Nanobody design against ant Replication protein A

The target was the Replication protein A 70 kDa DNA-binding subunit from Formicidae, possibly a single domain of it.

Target sequence: MYNLTEGALEKIMRDIDVPNPVLQVLSYKKLPRNANKDGSGNDRFRLLISDGQKLNSFTMLSAQLNDLITKNILNDYAICEITKYFMSSVYNNGEYKRVMLILDMEVLVSGDQVGNKIGNPTNIEMKP

Starting nanobody, numbered sequentially along the chain: QVQLQESGGGSVQAGGSLTLSCAASGYTISNYAMGWFRQAPGKENEGVAAISSDGGSTTYADSVKGRFTISRDNAKDTVYLRMNSLKPEDTAIYYCASDLSGLDLNVLPDYWGQGTQVTVSS

Computed backbone of the complex, before any changes:
């Protein structure tokens, strides 16, 4: 029924380009605001994403996409095509963490229609 | 809706120069720090340059210091990156980004453009 791009997350975390992967957003949570920002202080969201085989919880949604969440277009279990993303390293508490930043995406199937996690994905080994 | 649009990318020989522009729409940039980031093939995105909201302070990655200059024209809602003495290692997709946390190139800004390709050949 749903064709996730299995194996995409391991490739992405190793800096291997995967064009337009189809992934499941299992959930999201709002992060605390960064008090040191110049500007508006937009909400930031971290996503838990799955390619059907692996999970990644160090995925950030670009603030320019926040409307997807606030208008409930993106919701738990939604299937999405990620049309632009990159990897970056963030220094936190004495170590670097690899973060996937999503700059653009389309919701292909609403989470209400999917209704559950696809497959039994496990955490990526390269993450603590 | 905030939109950042880069322009000025292209191909150039090593030692050449390019100037990138970033026009903002739906957004007045005068209250925000702005930056340029880049991603070379097979590598992570990295910060290149940042400029404070009033233009009074700038920060550069070590790899571009002395060669690149960031500037802004708040009246035109536009940010520039003048790139001189280009090297093949500068080949990347260059992104304009806004709402930086201070001038910290190690933090991911809130708003991003679509990117413009710069290719430097020997």
């Amino acid at each position: 029924m749903y064709n996730l791009t299995e194996g995409a997350l391991e490739k992405i975390m190793r800096d291997i380009d995967v064009p337009n992967p189809v992934l499941q957003v299992l959930s999201y949570k709002k992060l605390p605001r960064n008090a040191n920002k110049d500007g508006s202080g937009n909400d930031r969201f971290r996503l838990l994403i799955s390619d059907g085989q692996k999970l990644n919880s160090f995925t950030m949604l670009s603030a320019q996409l926040n409307d997807l969440i606030t208008k409930n277009i993106l919701n738990d279990y939604a299937i999405c095509e990620i049309t632009k993303y990159f990897m970056s390293s963030v220094y936190n508490n004495g170590e670097y963490k690899r973060v996937m930043l999503i700059l653009d995406m389309e919701v292909l199937v609403s989470g209400d229609q999917v209704g559950n996690k696809i497959g039994n994905p496990t955490n990526i080994e390269m993450k603590p | 809706q905030v939109q950042l649009q880069e322009s000025g990318g292209g191909s150039v020989q090593a030692g050449g120069s390019l100037t990138l522009s970033c026009a903002a729409s739906g957004y007045t940039i005068s209250n925000y720090a702005m930056g340029w980031f880049r991603q070379a093939p097979g590598k992570e995105n990295e910060g290149v340059a940042a400029i404070s909201s009033d233009g009074g302070s700038t920060t550069y990655a070590d790899s571009v210091k002395g060669r690149f200059t960031i500037s802004r024209d708040n009246a035109k809602d536009t940010v520039y990156l003048r790139m001189n003495s280009l090297k093949p290692e500068d080949t990347a997709i260059y992104y304009c980004a806004s709402d930086l946390s201070g001038l910290d190139l190690n933090v991911l800004p809130d708003y991003w453009g679509q990117g413009t390709q710069v290719t430097v050949s020997s």

All structures and effects on binding described here came from computational prediction, with no laboratory measurement behind them.

1. A33G with S101L was predicted to bind far worse than the starting nanobody, which remained the template (the best design so far). A33 in CDR1 had only grazed target D38, while S101 in CDR3 had hydrogen-bonded to the backbone of target N36 and rested against K37. Leucine cannot make that side-chain bond, and glycine may have loosened CDR1. The mutant could not be placed reliably on the target, so these were only possible causes.

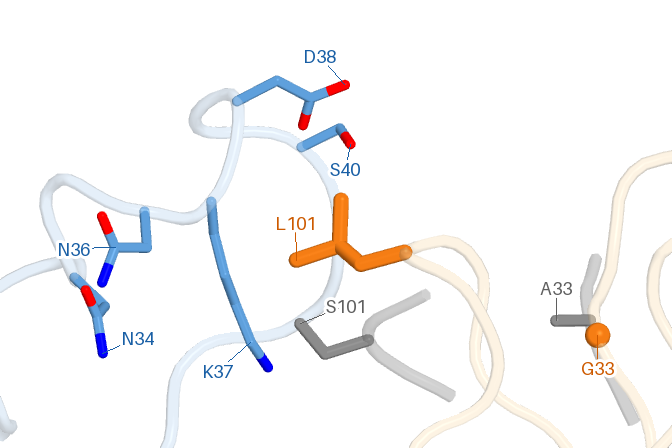
S101L and A33G near target N36, K37 and D38, with old side chains in gray, new ones in orange and target residues in blue. In every panel, a dashed line is a polar contact in that particular model; the description keeps to bonds found in a majority of the models.

2. Carrying D110N, the binder improved in predicted binding and became the template. D110 in CDR3 had formed salt bridges with target K37 and R44 and hydrogen bonds with N42 and S62. Asparagine gave these up, hydrogen-bonding to R44 instead and keeping the backbone-to-backbone bond with target A63. In the binder's framework, N45 gained a backbone hydrogen bond to target S88, and Y95 settled against target L103. A carboxylate is costly to strip of water, and its salt bridges here may not have repaid that cost.

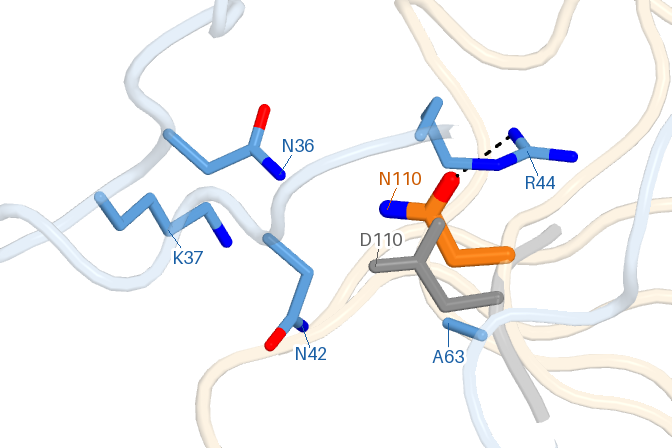
D110N beside target K37, N42, R44 and A63.

3. Against the target, N31Y with Y111H made for a much worse binder in the prediction, and both were dropped. In CDR1, the tyrosine at 31 packed against target D38, which asparagine had only brushed. In CDR3, histidine at 111 still lay against target A63 and Q64 but lacked the tyrosine's hydrogen bond to N42. Binder N45 also lost its bond to target S88. The shorter ring may have been unable to reach N42, though N31Y could have shared the blame.

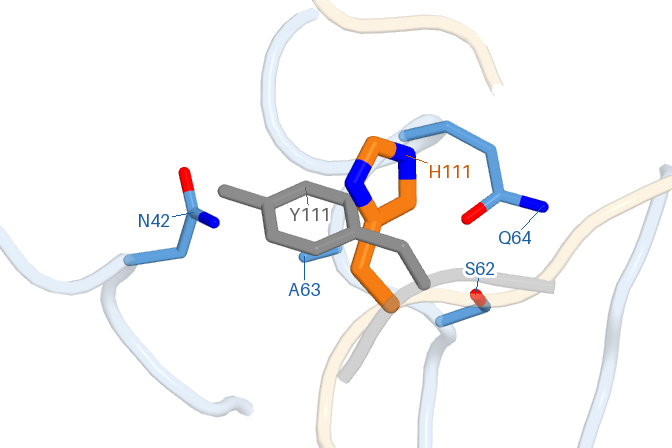
Y111H beside target N42, S62, A63 and Q64.

4. Predicted affinity with Y111F was severely compromised, and the template was unchanged. Phenylalanine packed against target N42, A63 and Q64, but it could not hydrogen-bond to N42. Since the mutation removed only a hydroxyl, that group appeared to matter in this template. A purely nonpolar ring was probably a poor match for the surrounding target amides.

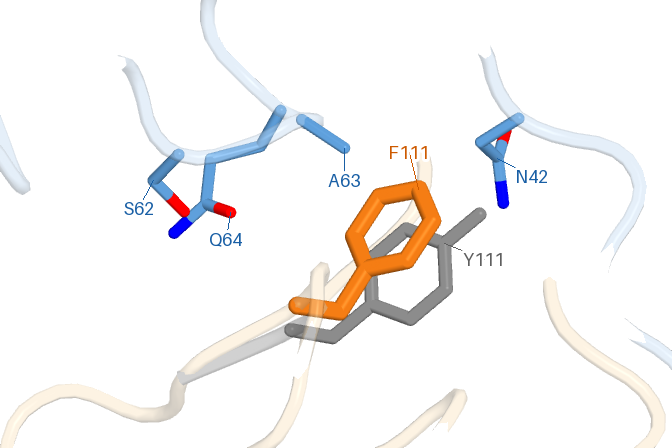
Y111F with target N42, S62, A63 and Q64.

5. N31T with N110D came out worse than the template in predicted binding and was discarded. Position 31 remained at the fringe, barely reaching target D38. The restored aspartate recovered its salt bridges with target K37 and R44, and binder Y32 and D99 picked up contacts with target G39, but binder Y95 came away from target L103. Although N31T was not tested alone, the result agreed with mutant 2, where the neutral residue at 110 had been preferred despite the loss of salt bridges.

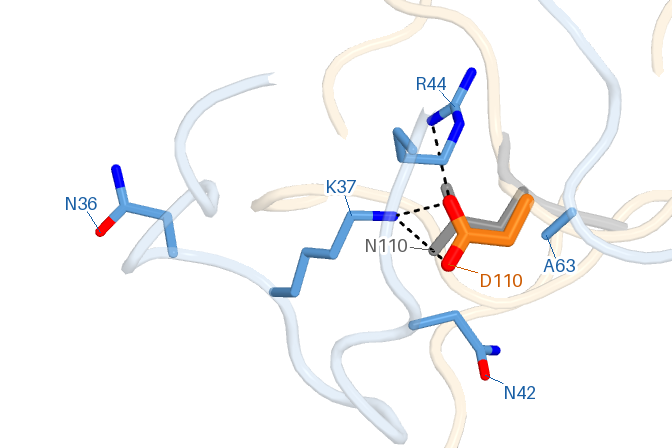
N110D next to target K37, N42, R44 and A63.

6. With N110A and Y111K, the binder showed improved predicted binding, and both mutations entered the template. Alanine traded the hydrogen bond to target R44 for packing against N42 and R44, and kept the backbone bond to A63. Lysine at 111 only skimmed target N42, S62, A63 and Q64. Binder D99 in CDR3 now hydrogen-bonded to both the side chain and the backbone of target N42, which may have made up for the missing tyrosine hydroxyl. Neither mutation could be credited separately, but position 110 evidently did not need a polar side chain.

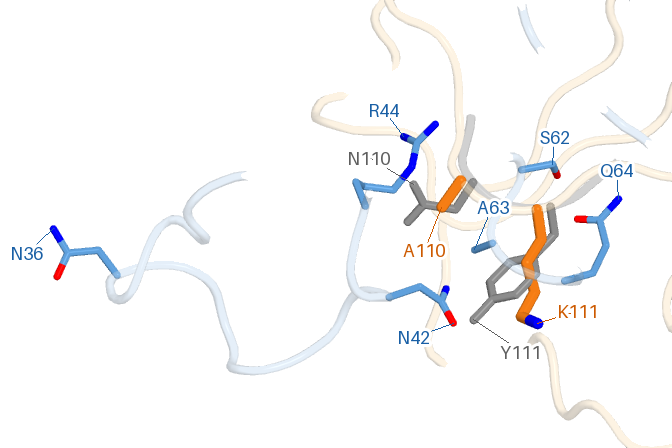
N110A and Y111K among target N42, R44, S62, A63 and Q64.

7. A110D made for a far worse predicted binder and was not kept. Alanine had fitted against target N42 and R44 while its backbone paired with A63, whereas the aspartate mutant had no dependable binding pose. This single change confirmed the preference against aspartate at 110, even with a target arginine alongside. The carboxylate may have been hard to accommodate near binder D99, another acid, which was bonded to target N42 in this template.

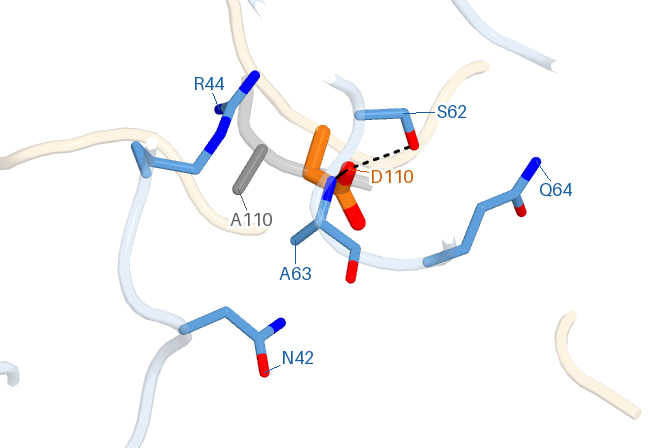
A110D near target N42, R44, S62 and A63.

8. Expected affinity with L108G and A110D was badly compromised, so the template stood. L108 in CDR3 had packed against target S88, V90 and L101 and made a backbone hydrogen bond to R44. Glycine would remove that largely hydrophobic packing and make the loop more flexible. No convincing complex emerged, but A110D alone had already had that effect, so the cost of L108G could not be judged.

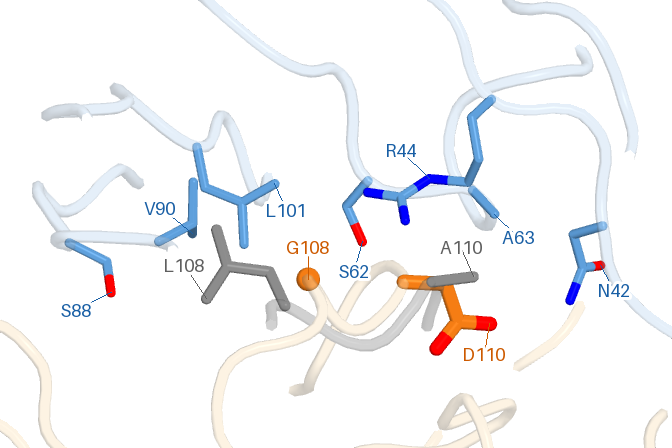
A110D and L108G, laid onto the template's pose, with target N42, R44, A63, S88, V90 and L101.

9. S101T with P109F ranked far below the template in predicted binding and was set aside. Both CDR3 positions had been marginal contacts, S101 with target K37 and P109 with target R44. The mutant's placement was uncertain, and the loss of such light contacts hardly explained the result. Proline restricts the backbone, so replacing it may have disturbed the loop between binder L108 and A110, although a contribution from threonine could not be excluded.

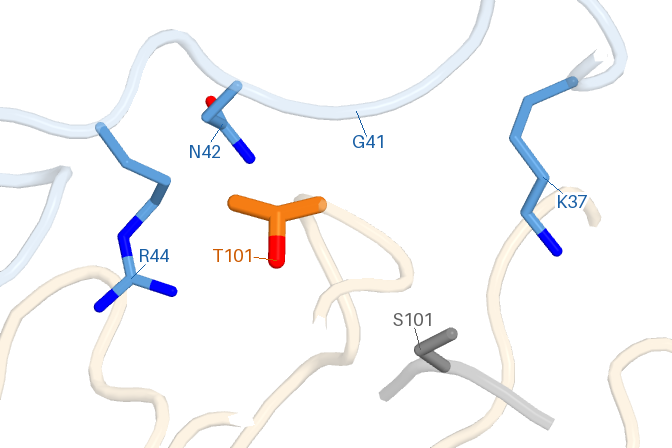
S101T, laid onto the template's pose, near target K37, G41, N42 and R44.

10. Carrying S101D and P109Y, the binder was strongly impaired in modelled binding, and neither mutation was retained. Aspartate at 101 formed a salt bridge with target R44, and tyrosine at 109 packed against target L31, R44 and M60. The only contact lost elsewhere was between binder A110 and target N42. The contacts did not account for so large a drop, though the missing proline was again a possible cause.

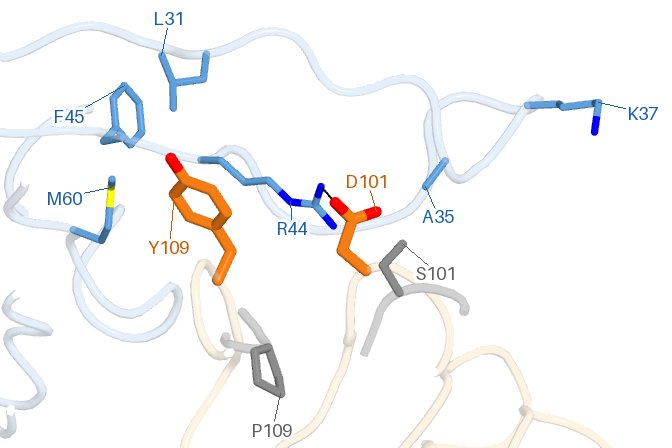
S101D and P109Y with target L31, K37, R44 and M60.

11. N106W gave a much worse binder in the model and was rejected. N106 in CDR3 had made a backbone-to-backbone hydrogen bond with target Y91. Tryptophan lost it and lay instead against target R46, F58, M60, V90 and V99, and the whole pose shifted. CDR1 gained contacts with target K37 and G41, but binder Y95 left target F86 and L103, and binder L108 left target V90. The large ring seemed to have found a hydrophobic patch at the expense of the established interface.

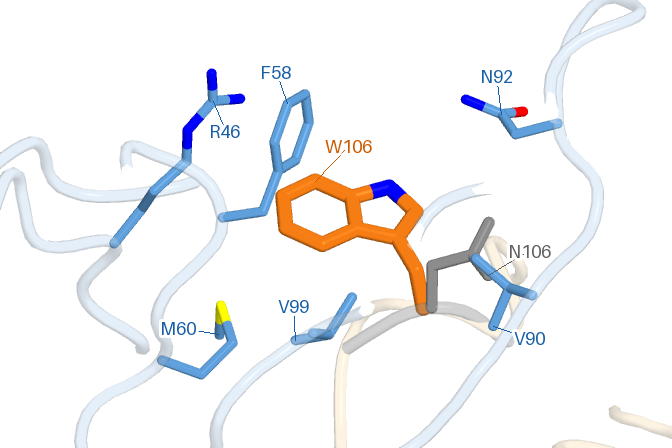
N106W with target R46, F58, M60, V90 and V99, the old binder laid onto the new pose.

12. Predicted affinity with N106H and K111Y was improved, and this mutant became the template. Histidine preserved the backbone bond to target Y91 and added packing against target Y96. The returning tyrosine at 111 hydrogen-bonded to target N42 and packed against N42, A63 and Q64, where lysine had made little contact. Binder D99 lost its bond to the backbone of target N42, and binder A110 no longer packed on that residue. Both new rings plausibly helped by adding contact without displacing the binder, but their shares were not separated.

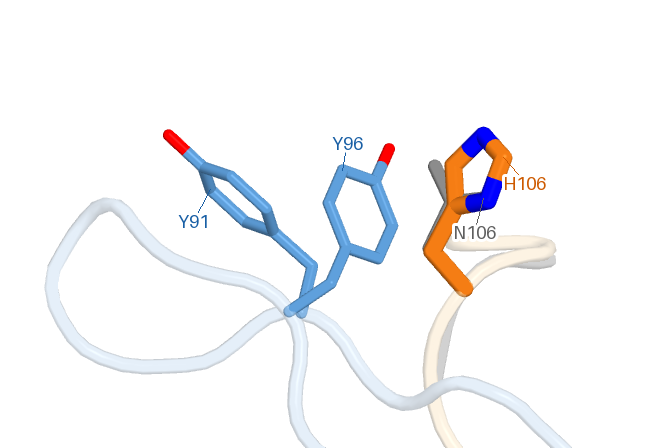
N106H beside target Y91 and Y96.

13. L108Y was computed to bind far worse than the template, so leucine stayed. Leucine had packed against target S88, V90 and V99. Tyrosine kept the backbone bond to target R44 and the contact with V90, but exchanged S88 and V99 for M60 and L101. The site appeared to suit a branched aliphatic side chain better than a longer, flat ring with a polar tip.

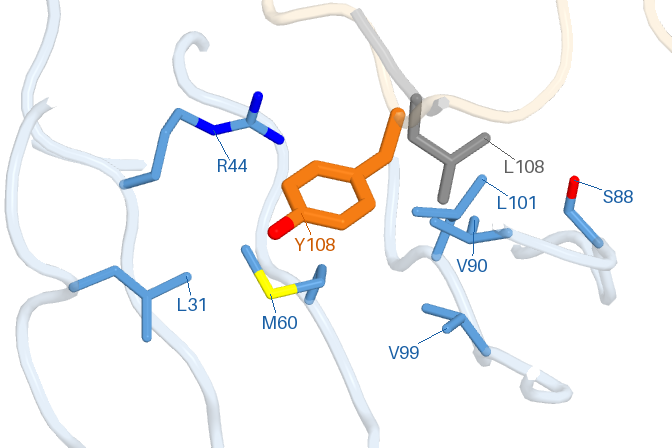
L108Y among target R44, M60, S88, V90, V99 and L101.

14. With P109F alone, the binder's predicted binding was heavily impaired, and proline was retained. Proline had barely reached target R44, and phenylalanine found no stable contact at all. The pose moved, with binder L108 turning to target M60 and binder E44, N45 and L108 all losing contacts with target S88. This supported the inference that P109 mattered for the shape of CDR3, holding its neighbors where they could meet the target.

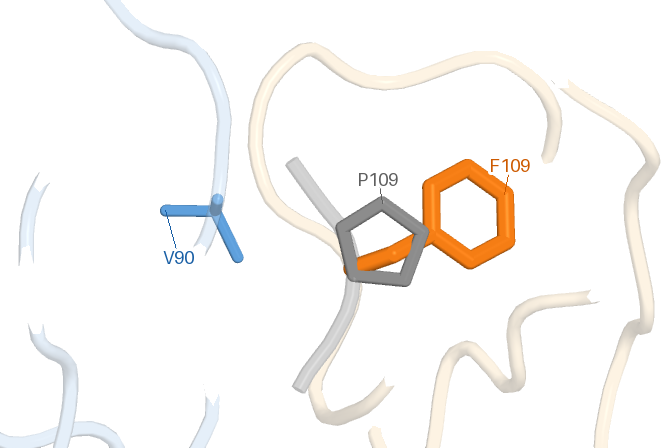
P109F with target V90, the old binder laid onto the new pose.

15. P109E with Y111E made for a far weaker predicted binder, and the template was kept. The pair removed both the proline and the ring that had bonded to target N42 and covered A63 and Q64. No trustworthy pose was found. A loosened loop and two added negative charges were both plausible causes, and nearby target R44 evidently did not make up for them.

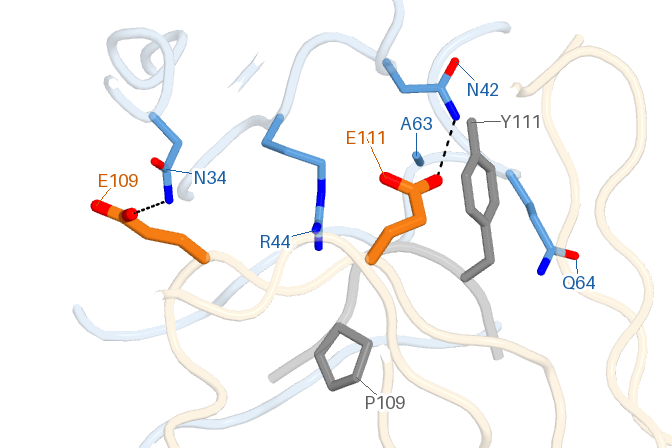
Y111E and P109E near target N42, R44, A63 and Q64.

16. Modelled affinity with L108D and A110Y was greatly compromised, and the pair was dropped. Aspartate put a charge where leucine had met target V90 and V99, while tyrosine put a large ring where alanine had sat close to target R44 and A63. The complex could not be modelled with confidence. Either a buried charge or crowding could have been responsible.

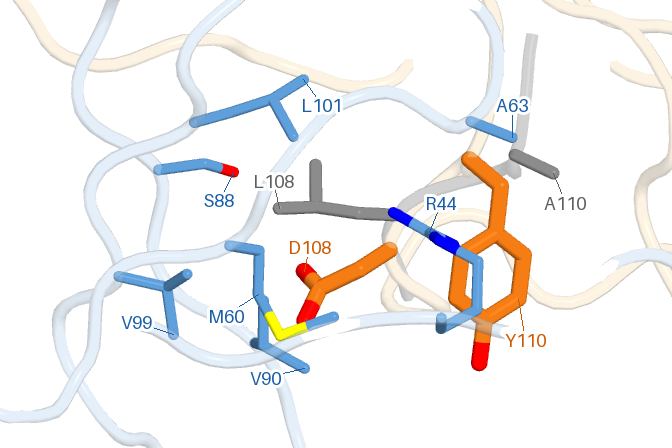
A110Y and L108D, laid onto the template's pose, with target R44, A63, S88, V90 and V99.

17. H106D with L108G fell far short of the template in predicted binding and was not carried forward. The mutations removed the ring that had lain against target Y96 and the leucine that had covered target S88, V90 and V99. The mutant had no reliable pose. Losing both side chains probably left this stretch of CDR3 with too little to hold it against the target's strands.

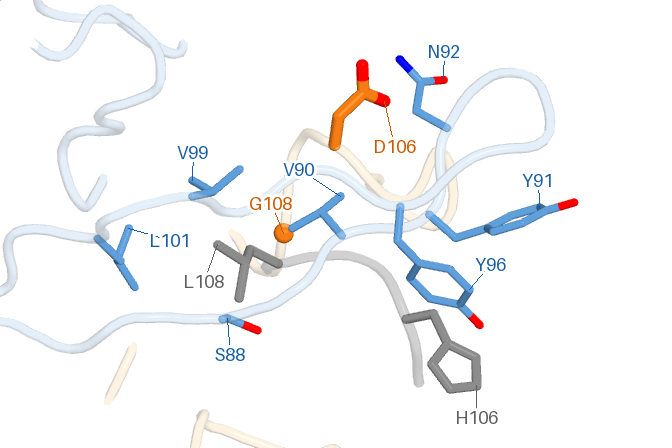
H106D and L108G, laid onto the template's pose, with target S88, V90, Y91, Y96 and V99.

18. Carrying L108G and A110D, this time alongside H106 and Y111, the binder was far worse in predicted binding, and the template was unchanged. Leucine's packing on target S88, V90 and V99 was removed, and aspartate replaced the alanine next to target R44. As in mutant 8, no credible pose resulted, so the contacts at 106 and 111 had not made the pair tolerable.

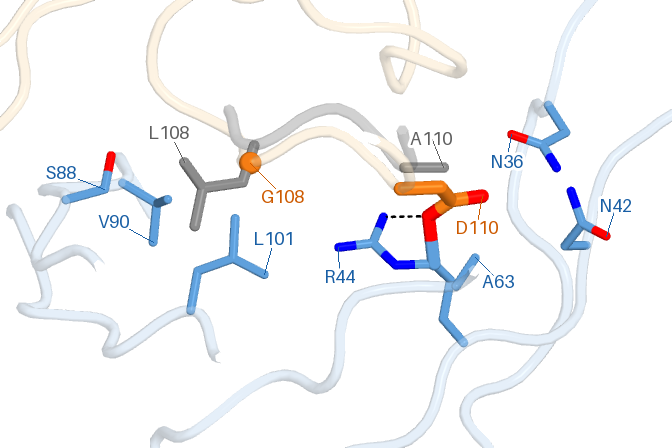
A110D and L108G among target N42, R44, A63, S88, V90 and L101.

The best design was mutant 12. It differed from the starting nanobody only by N106H and D110A, had a confidently modelled interface, and was predicted to bind far better.

Final sequence: QVQLQESGGGSVQAGGSLTLSCAASGYTISNYAMGWFRQAPGKENEGVAAISSDGGSTTYADSVKGRFTISRDNAKDTVYLRMNSLKPEDTAIYYCASDLSGLDLHVLPAYWGQGTQVTVSS

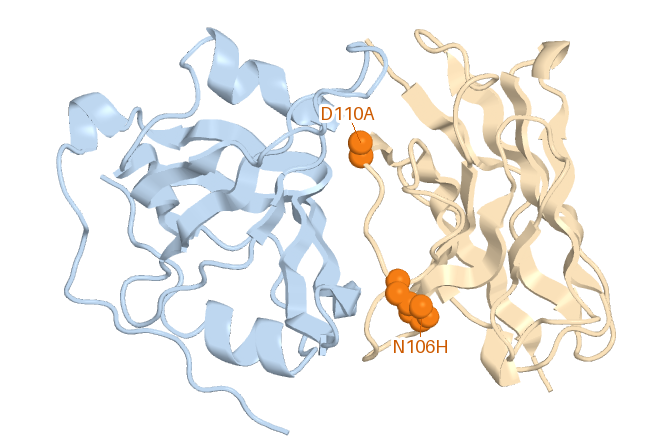
The final complex, with the target in pale blue, the binder in pale orange and the side chains that differ from the start as orange spheres.

The predictions favored a binder that met this target with both its framework and the end of CDR3. Framework E44 formed a salt bridge with target R98 and hydrogen bonds with S89, while N45 made backbone bonds with target M87 and S88. Binder Y95 and W112 covered the hydrophobic patch around target F86 and L103, and Q114 bonded to target K84. These positions were never mutated, so their importance was inferred from contacts.

In CDR3, the predictions favored histidine at 106, with its backbone paired to target Y91 and its ring on Y96, and leucine at 108 against target S88, V90 and V99. They favored proline at 109, probably for loop shape, and a small neutral residue at 110 beside target R44 and A63. At 111, tyrosine bonded to target N42 was preferred to phenylalanine, although lysine was tolerated together with A110. They disfavored aspartate at 110, tryptophan at 106, tyrosine at 108 and every mutant that lacked L108 or P109. Added salt bridges and aromatic contacts were no guarantee of better predicted binding, especially when the pose shifted or the framework lost contact.